Interviewer: The target is a RES domain-containing protein, or possibly one domain of it: MNKNFKEKFKDIKPIVLECICYRAISKEYADPLSTGGSKKVSGRWHIKGEFNALYLSGSKKVCIEELKRRVDDETIIEGLFNIFEIEINVSKILDLTSKENLKILEVDENDLLSGSVYELNEVDLPNNLAKAAYELGFEGILVKSATSAGNNIVLFPANKLKVSKIEVKK

The starting design is a 74-residue minibinder: QVIPARDEAEGEAIARARIRDGPGIDPADVELAAAVRAYFDDDGDHFLFRFRHRHQPAPDLDFRIPVATEEDLR

Modelled complex:
Amino acid sequence: MNKNFKEKFKDIKPIVLECICYRAISKEYADPLSTGGSKKVSGRWHIKGEFNALYLSGSKKVCIEELKRRVDDETIIEGLFNIFEIEINVSKILDLTSKENLKILEVDENDLLSGSVYELNEVDLPNNLAKAAYELGFEGILVKSATSAGNNIVLFPANKLKVSKIEVKK
Amino acid sequence: QVIPARDEAEGEAIARARIRDGPGIDPADVELAAAVRAYFDDDGDHFLFRFRHRHQPAPDLDFRIPVATEEDLR
């Protein structure tokens, strides 16, 4: 079945997010909002060379649990990463935590969270959803974290609306 | 000034050079205690290294070295 997500997005009402999010970033980076790494690689919710993404966690617990899934030795995490609080107010967000929206899109929640980013064909679905959302001008995506500890927020900086706010809190 | 590595051995060599050039520690005075490879959605594939001082009780030295992509090797 051909999944034309852009046509289905017309039936989805975007949401507003106003909250404190969290980002773990290597201590070597000076800018906690940098997306330079996303230009060199694809992730679950962005495609190398097509658009950049800012990956945020909805809570500090999610942020830490996401790192623990990536690194075997938890003590190395503390030595290499800082966690920053990031205040956001963004108004055109695709809500992929909504069962109603997932039904409209004809996607299974588990298919959004499964697959390894090491194998790009295992993340085709989230990549295609993110691409369609980006091309339709969504500022980002709200999605459950595979850690079961909460949600992630993935922002597309090139689509940031003038009135929107993305600010590092100290 | 992040130099990507083609494999773990090259990554370790880069990290040891950073030990010498940054804090000025002789790389012979540390030993590799851990090596891990991890992929980050927004920053790609990296080698993570932990080095431990051989002769003194001091904090471990941790390094994160990007894995070379096909583009880096072109």

Where do they meet?

Designer: Every structure and binding outcome here is a computational prediction, not an assay result. The binder's strands lay F40, L48 and R64 against a hydrophobic patch formed by target L67, V71, L80 and F81. Binder loop residues D41 and D42 pair with target R70 and R23, while binder Y39 rests on target V117 and Y118.

Interviewer: How does R18L/F40N alter the interaction?

Designer: The predicted interaction is diminished, with no reliable pose. Leucine cannot keep binder R18's salt bridge to target E28, and polar asparagine replaces a ring that lies against target L67 and F81. Either loss could be responsible.

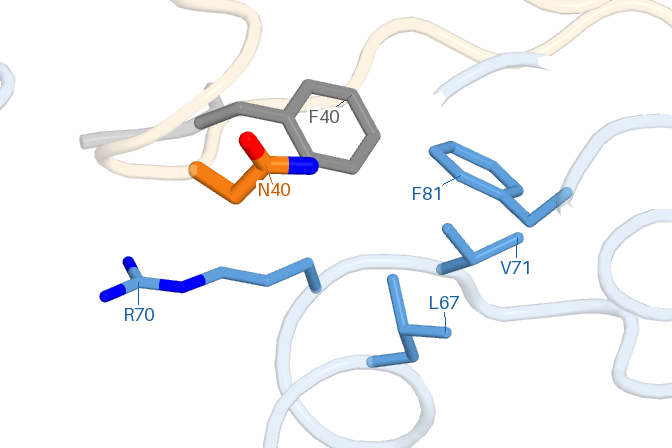
F40N overlaid on the parent's pose near target L67, R70, V71 and F81, with the old side chain gray, the new one orange and target residues blue. Throughout, dashed lines are the polar contacts of just the one model drawn; the discussion ignores those that don't recur across predictions.

Interviewer: Should Y39F go into affinity maturation?

Designer: Yes, it is predicted to boost binding, and it joins the parent sequence. This first-strand residue loses its hydrogen bonds to target S42 and Y118 but still nestles against V117 and Y118. The ring seems to be the useful part, and may be easier to bury without its hydroxyl.

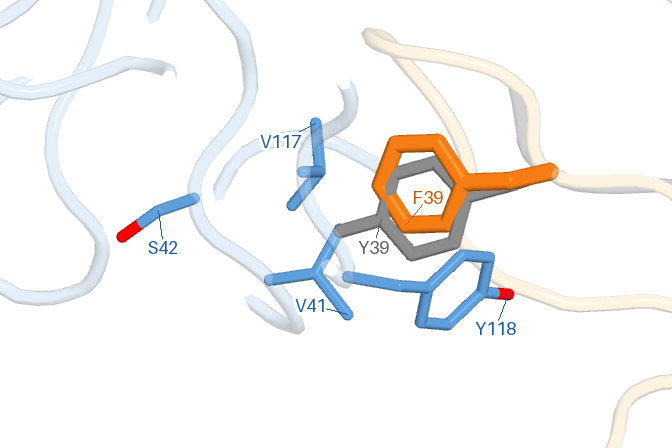
Y39F beside target V41, S42, V117 and Y118.

Interviewer: What happens if we go with F40W/R64Y?

Designer: Predicted binding gets much weaker, and the mutant's placement is uncertain. In the parent, F40 fits among target L67, R70, V71 and F81, while third-strand R64 hydrogen-bonds to target S26 and leans on L80 and F81. Bulkier rings may crowd this patch, though neither substitution can be singled out.

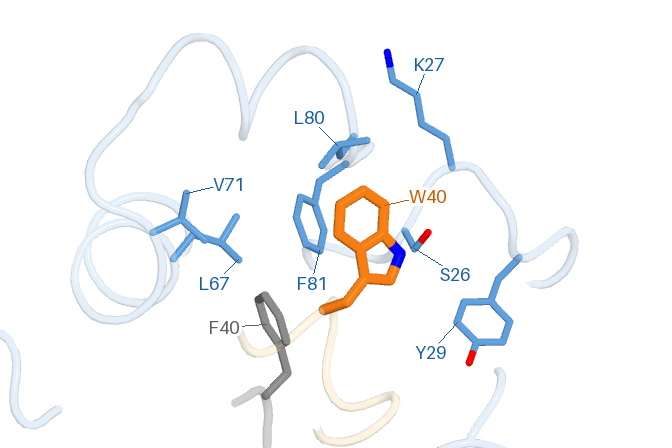
F40W overlaid on the parent's pose, with target residues including L67, V71, L80 and F81.

Interviewer: Would R18H/R64T be a step backward?

Designer: Yes, modelled binding worsens sharply, and no dependable pose emerges. Histidine in the first helix is unlikely to preserve the salt bridge to target E28, and threonine may be too short to cover target L80 and F81.

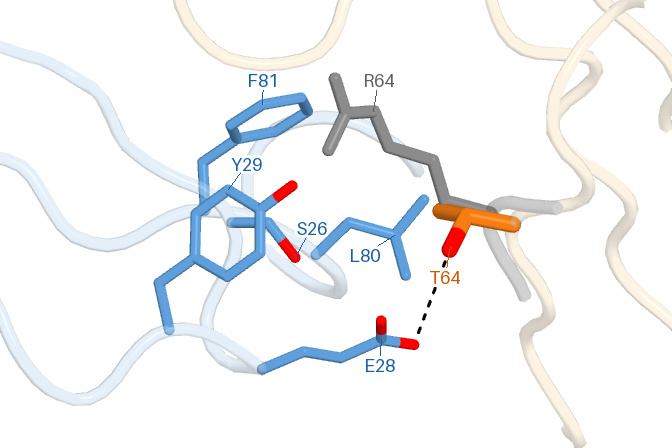
R64T near target S26, E28, Y29, L80 and F81.

Interviewer: Where does D29S/R64M stand relative to the parent sequence?

Designer: About level in the prediction, so the parent stays. Binder loop position 29 has no stable contact either way. Methionine keeps arginine's packing against target L80 and F81 without the hydrogen bond to S26, suggesting that the charge is dispensable. Binder D42 also loses a backbone hydrogen bond to target S38.

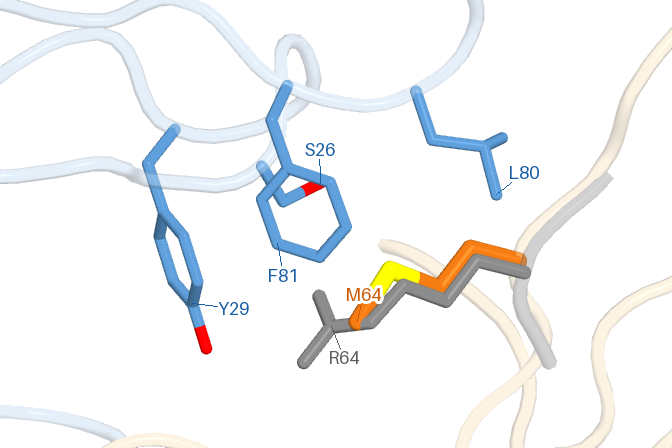
R64M near target S26, Y29, L80 and F81.

Interviewer: How does D45A/D62E change the interaction?

Designer: It is predicted to be greatly diminished, leaving no trustworthy pose. In the parent, second-strand D45 has no lasting target contact, and third-strand D62 simply rests on target L80. Those contacts don't explain so large a drop.

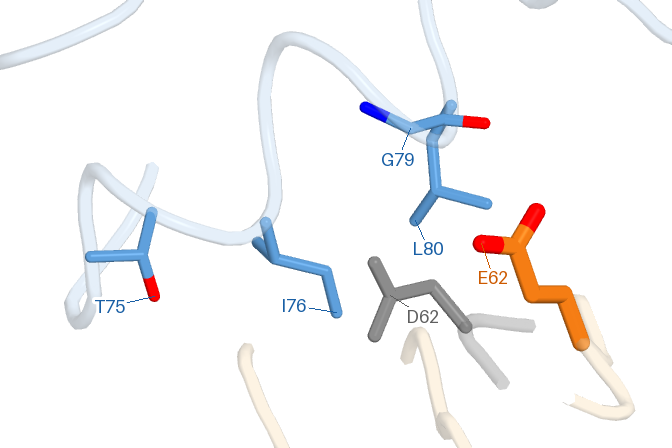
D62E beside target T75, I76, G79 and L80.

Interviewer: Should D62F/R64M be taken forward?

Designer: Yes, it boosts predicted binding greatly and becomes the parent sequence. Where aspartate touches only target L80, phenylalanine spreads over the helical residues T75, I76, G79 and L80. Binder M64 again covers target L80 and F81, and binder V36 gains contact with target V71. The gain comes despite binder F40 leaving target L67 and binder R50 losing its hydrogen bonds to target T75. Since R64M is neutral alongside D29S, the new ring is the likelier cause, but no mutant isolates it.

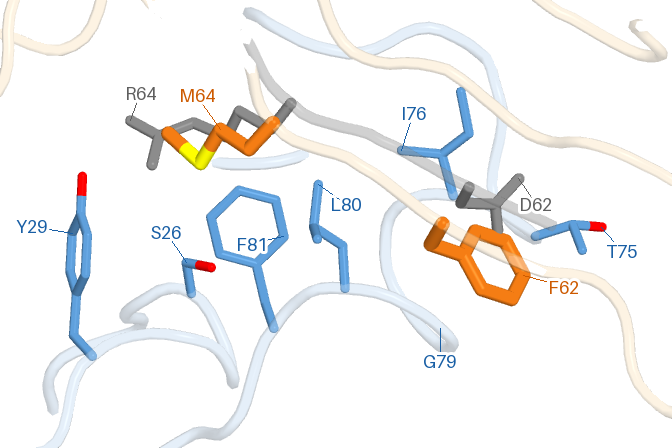
D62F/R64M with target residues including T75, I76, G79, L80 and F81.

Interviewer: What happens to binding with M64L?

Designer: It is roughly unchanged in the model, so methionine stays. Leucine trades packing on target L80 and F81 for a backbone hydrogen bond to target E28. Binder L48 picks up target F81, while binder D45 loses the contact it has with target Y118 in this parent. These shifts may cancel.

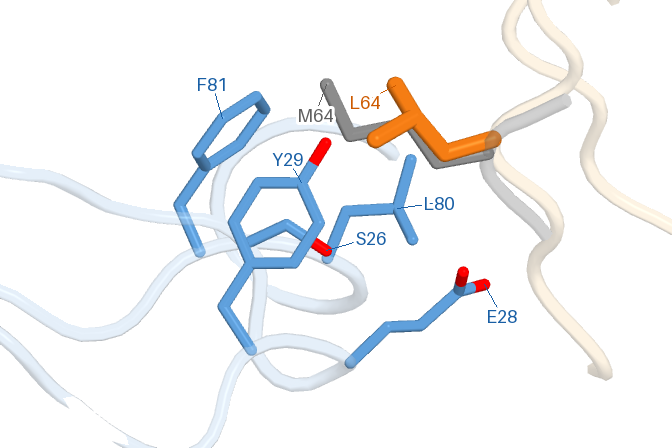
M64L near target S26, E28, Y29, L80 and F81.

Interviewer: Would D45E/F63A set the binder back?

Designer: No, it is a predicted step forward, and this mutant is the new parent sequence. Glutamate gives up aspartate's hydrogen bond and packing with target Y118. On the binder's third strand, F63 only grazes target E28 and L80, and alanine just brushes L80. The contacts don't account for the gain, and neither substitution can take the credit alone.

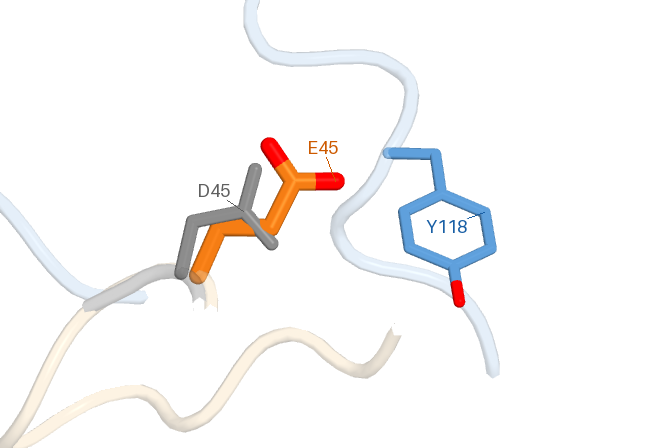
D45E beside target Y118.

Interviewer: Where does V2T/P57D stand against that parent?

Designer: Level with it in computed binding, so it isn't kept. Both positions lie in binder loops and form no persistent target contact before or after. Binder F39 slips off target V117 at no apparent cost.

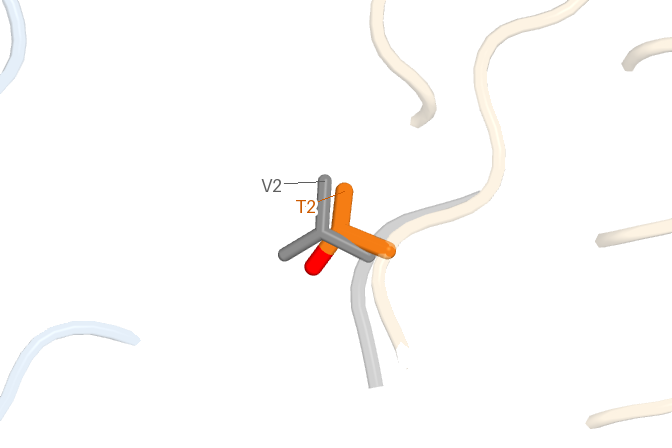
V2T, with no target residue near enough to draw.

Interviewer: And how does V2T alone alter the interaction?

Designer: It leaves the predicted interaction essentially unaltered, and valine stays. Threonine adds a hydroxyl that finds no steady partner on the target. Binder F39 again loses target V117, suggesting that this particular contact is expendable.

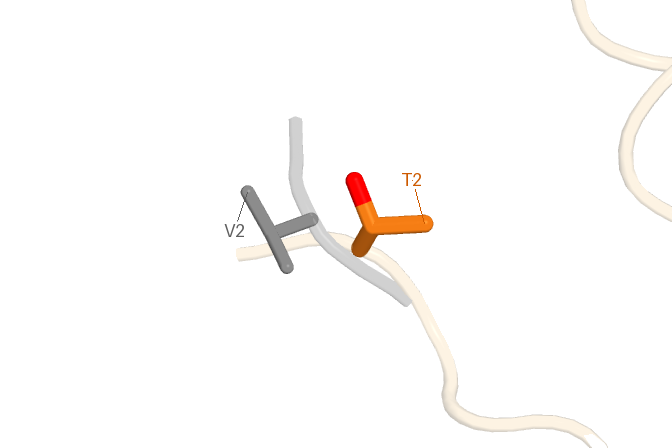
V2T as a single substitution, with no target residue within drawing range.

Interviewer: Does A38G/F39A belong in the maturation round?

Designer: No, it is expected to undermine binding. Binder A38 sits against target R70, which glycine hardly reaches. Alanine at 39 retains a backbone hydrogen bond to target R70 but loses the ring's packing on V117 and Y118, and binder V36 comes off target V71. Lost packing is a plausible cause, and glycine may also loosen the strand.

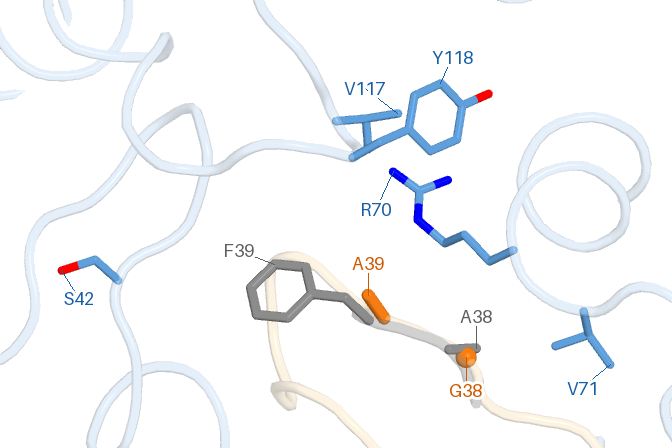
A38G/F39A beside target S42, R70, V71, V117 and Y118.

Interviewer: What if we go with G22E/A28G?

Designer: Predicted binding is roughly unchanged, and the parent stands. Binder position 22 is in the first helix and 28 is in a loop. Neither engages the target consistently, before or after, which probably explains why added charge and flexibility matter little.

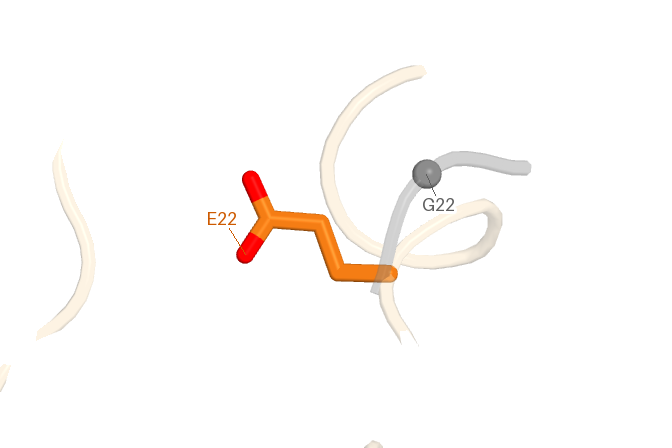
G22E, with no target residue close enough to show.

Interviewer: Would R37Q/D42A be a step backward?

Designer: Yes, computed binding worsens. First-strand R37 only skims target Y118, and glutamine makes no stable contact. Alanine at 42 still touches target Y55 and makes a backbone hydrogen bond to target S38, but forfeits the salt bridge to R23. Neighbouring binder D43 also loses its hold on target Y29. Disrupting these acidic contacts seems the likelier cause, though the substitutions come together.

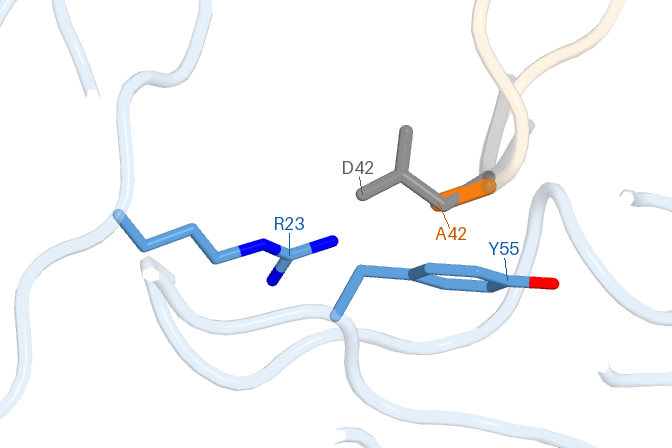
D42A beside target R23 and Y55.

Interviewer: Where does I3P/Q56E stand relative to the parent sequence?

Designer: Level, by prediction, so it isn't adopted. Proline restricts the backbone and glutamate adds charge, but both fall in binder loops where neither old nor new residues stay in touch with the target.

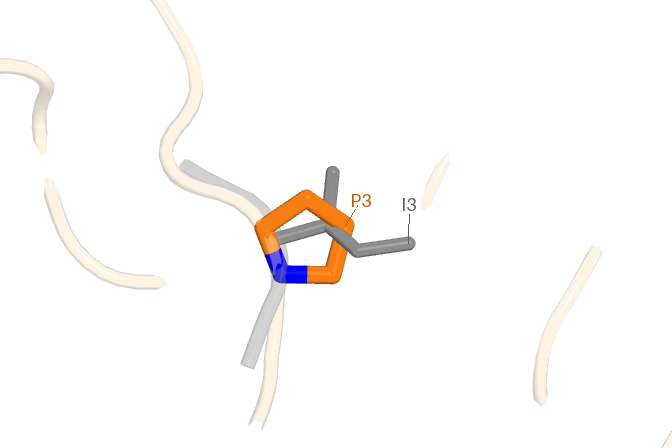
I3P, with no target residue near enough to appear.

Interviewer: How does D72E affect the interaction?

Designer: The modelled interaction is about the same, so aspartate stays. This binder loop residue keeps its charge and still lacks a regular target partner. Binder F39 loses target V117 here too.

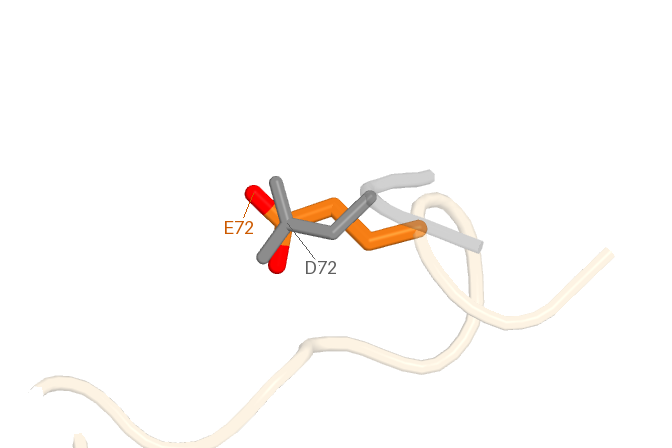
D72E, with no target residue close enough to draw.

Interviewer: Which design comes out best overall?

Designer: The one carrying Y39F/D45E/D62F/F63A/R64M, which has a confidently modelled interface and is predicted to bind far better than the start: QVIPARDEAEGEAIARARIRDGPGIDPADVELAAAVRAFFDDDGEHFLFRFRHRHQPAPDLFAMIPVATEEDLR

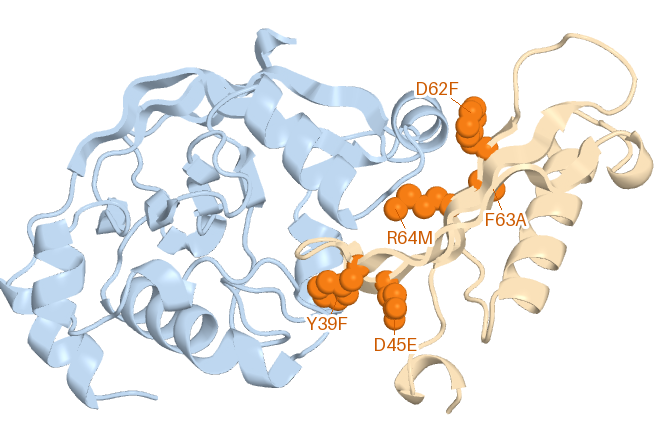
The final complex, with the target pale blue, the binder pale orange and side chains that differ from the start as orange spheres.

Interviewer: So what does this target want from a binder?

Designer: The predictions favor a hydrophobic strand face beside an acidic loop. On that face, binder F62 covers target T75, I76, G79 and L80, supported by binder V36 and L48 around target V71. Binder F40 meets target R70 and F81. Position 64 needs no charge, with methionine and leucine both serving, and position 39 favors phenylalanine over tyrosine against target Y118.

On the polar side, binder D41 and D42 pair with target R70 and R23, and binder D43 hydrogen-bonds to target Y29. Binder R18, R50 and E71 form salt bridges with target E28, D73 and K48, respectively, though no mutant isolates their value.

The predictions argue against stripping the side chains at 38 and 39, and suggest caution with a polar or larger residue at 40, tyrosine or threonine at 64, glutamate at 62, or losing the charge at 18, 42 or 45. Each warning rests on paired substitutions. The changes in loops away from the interface leave predicted binding about where it is.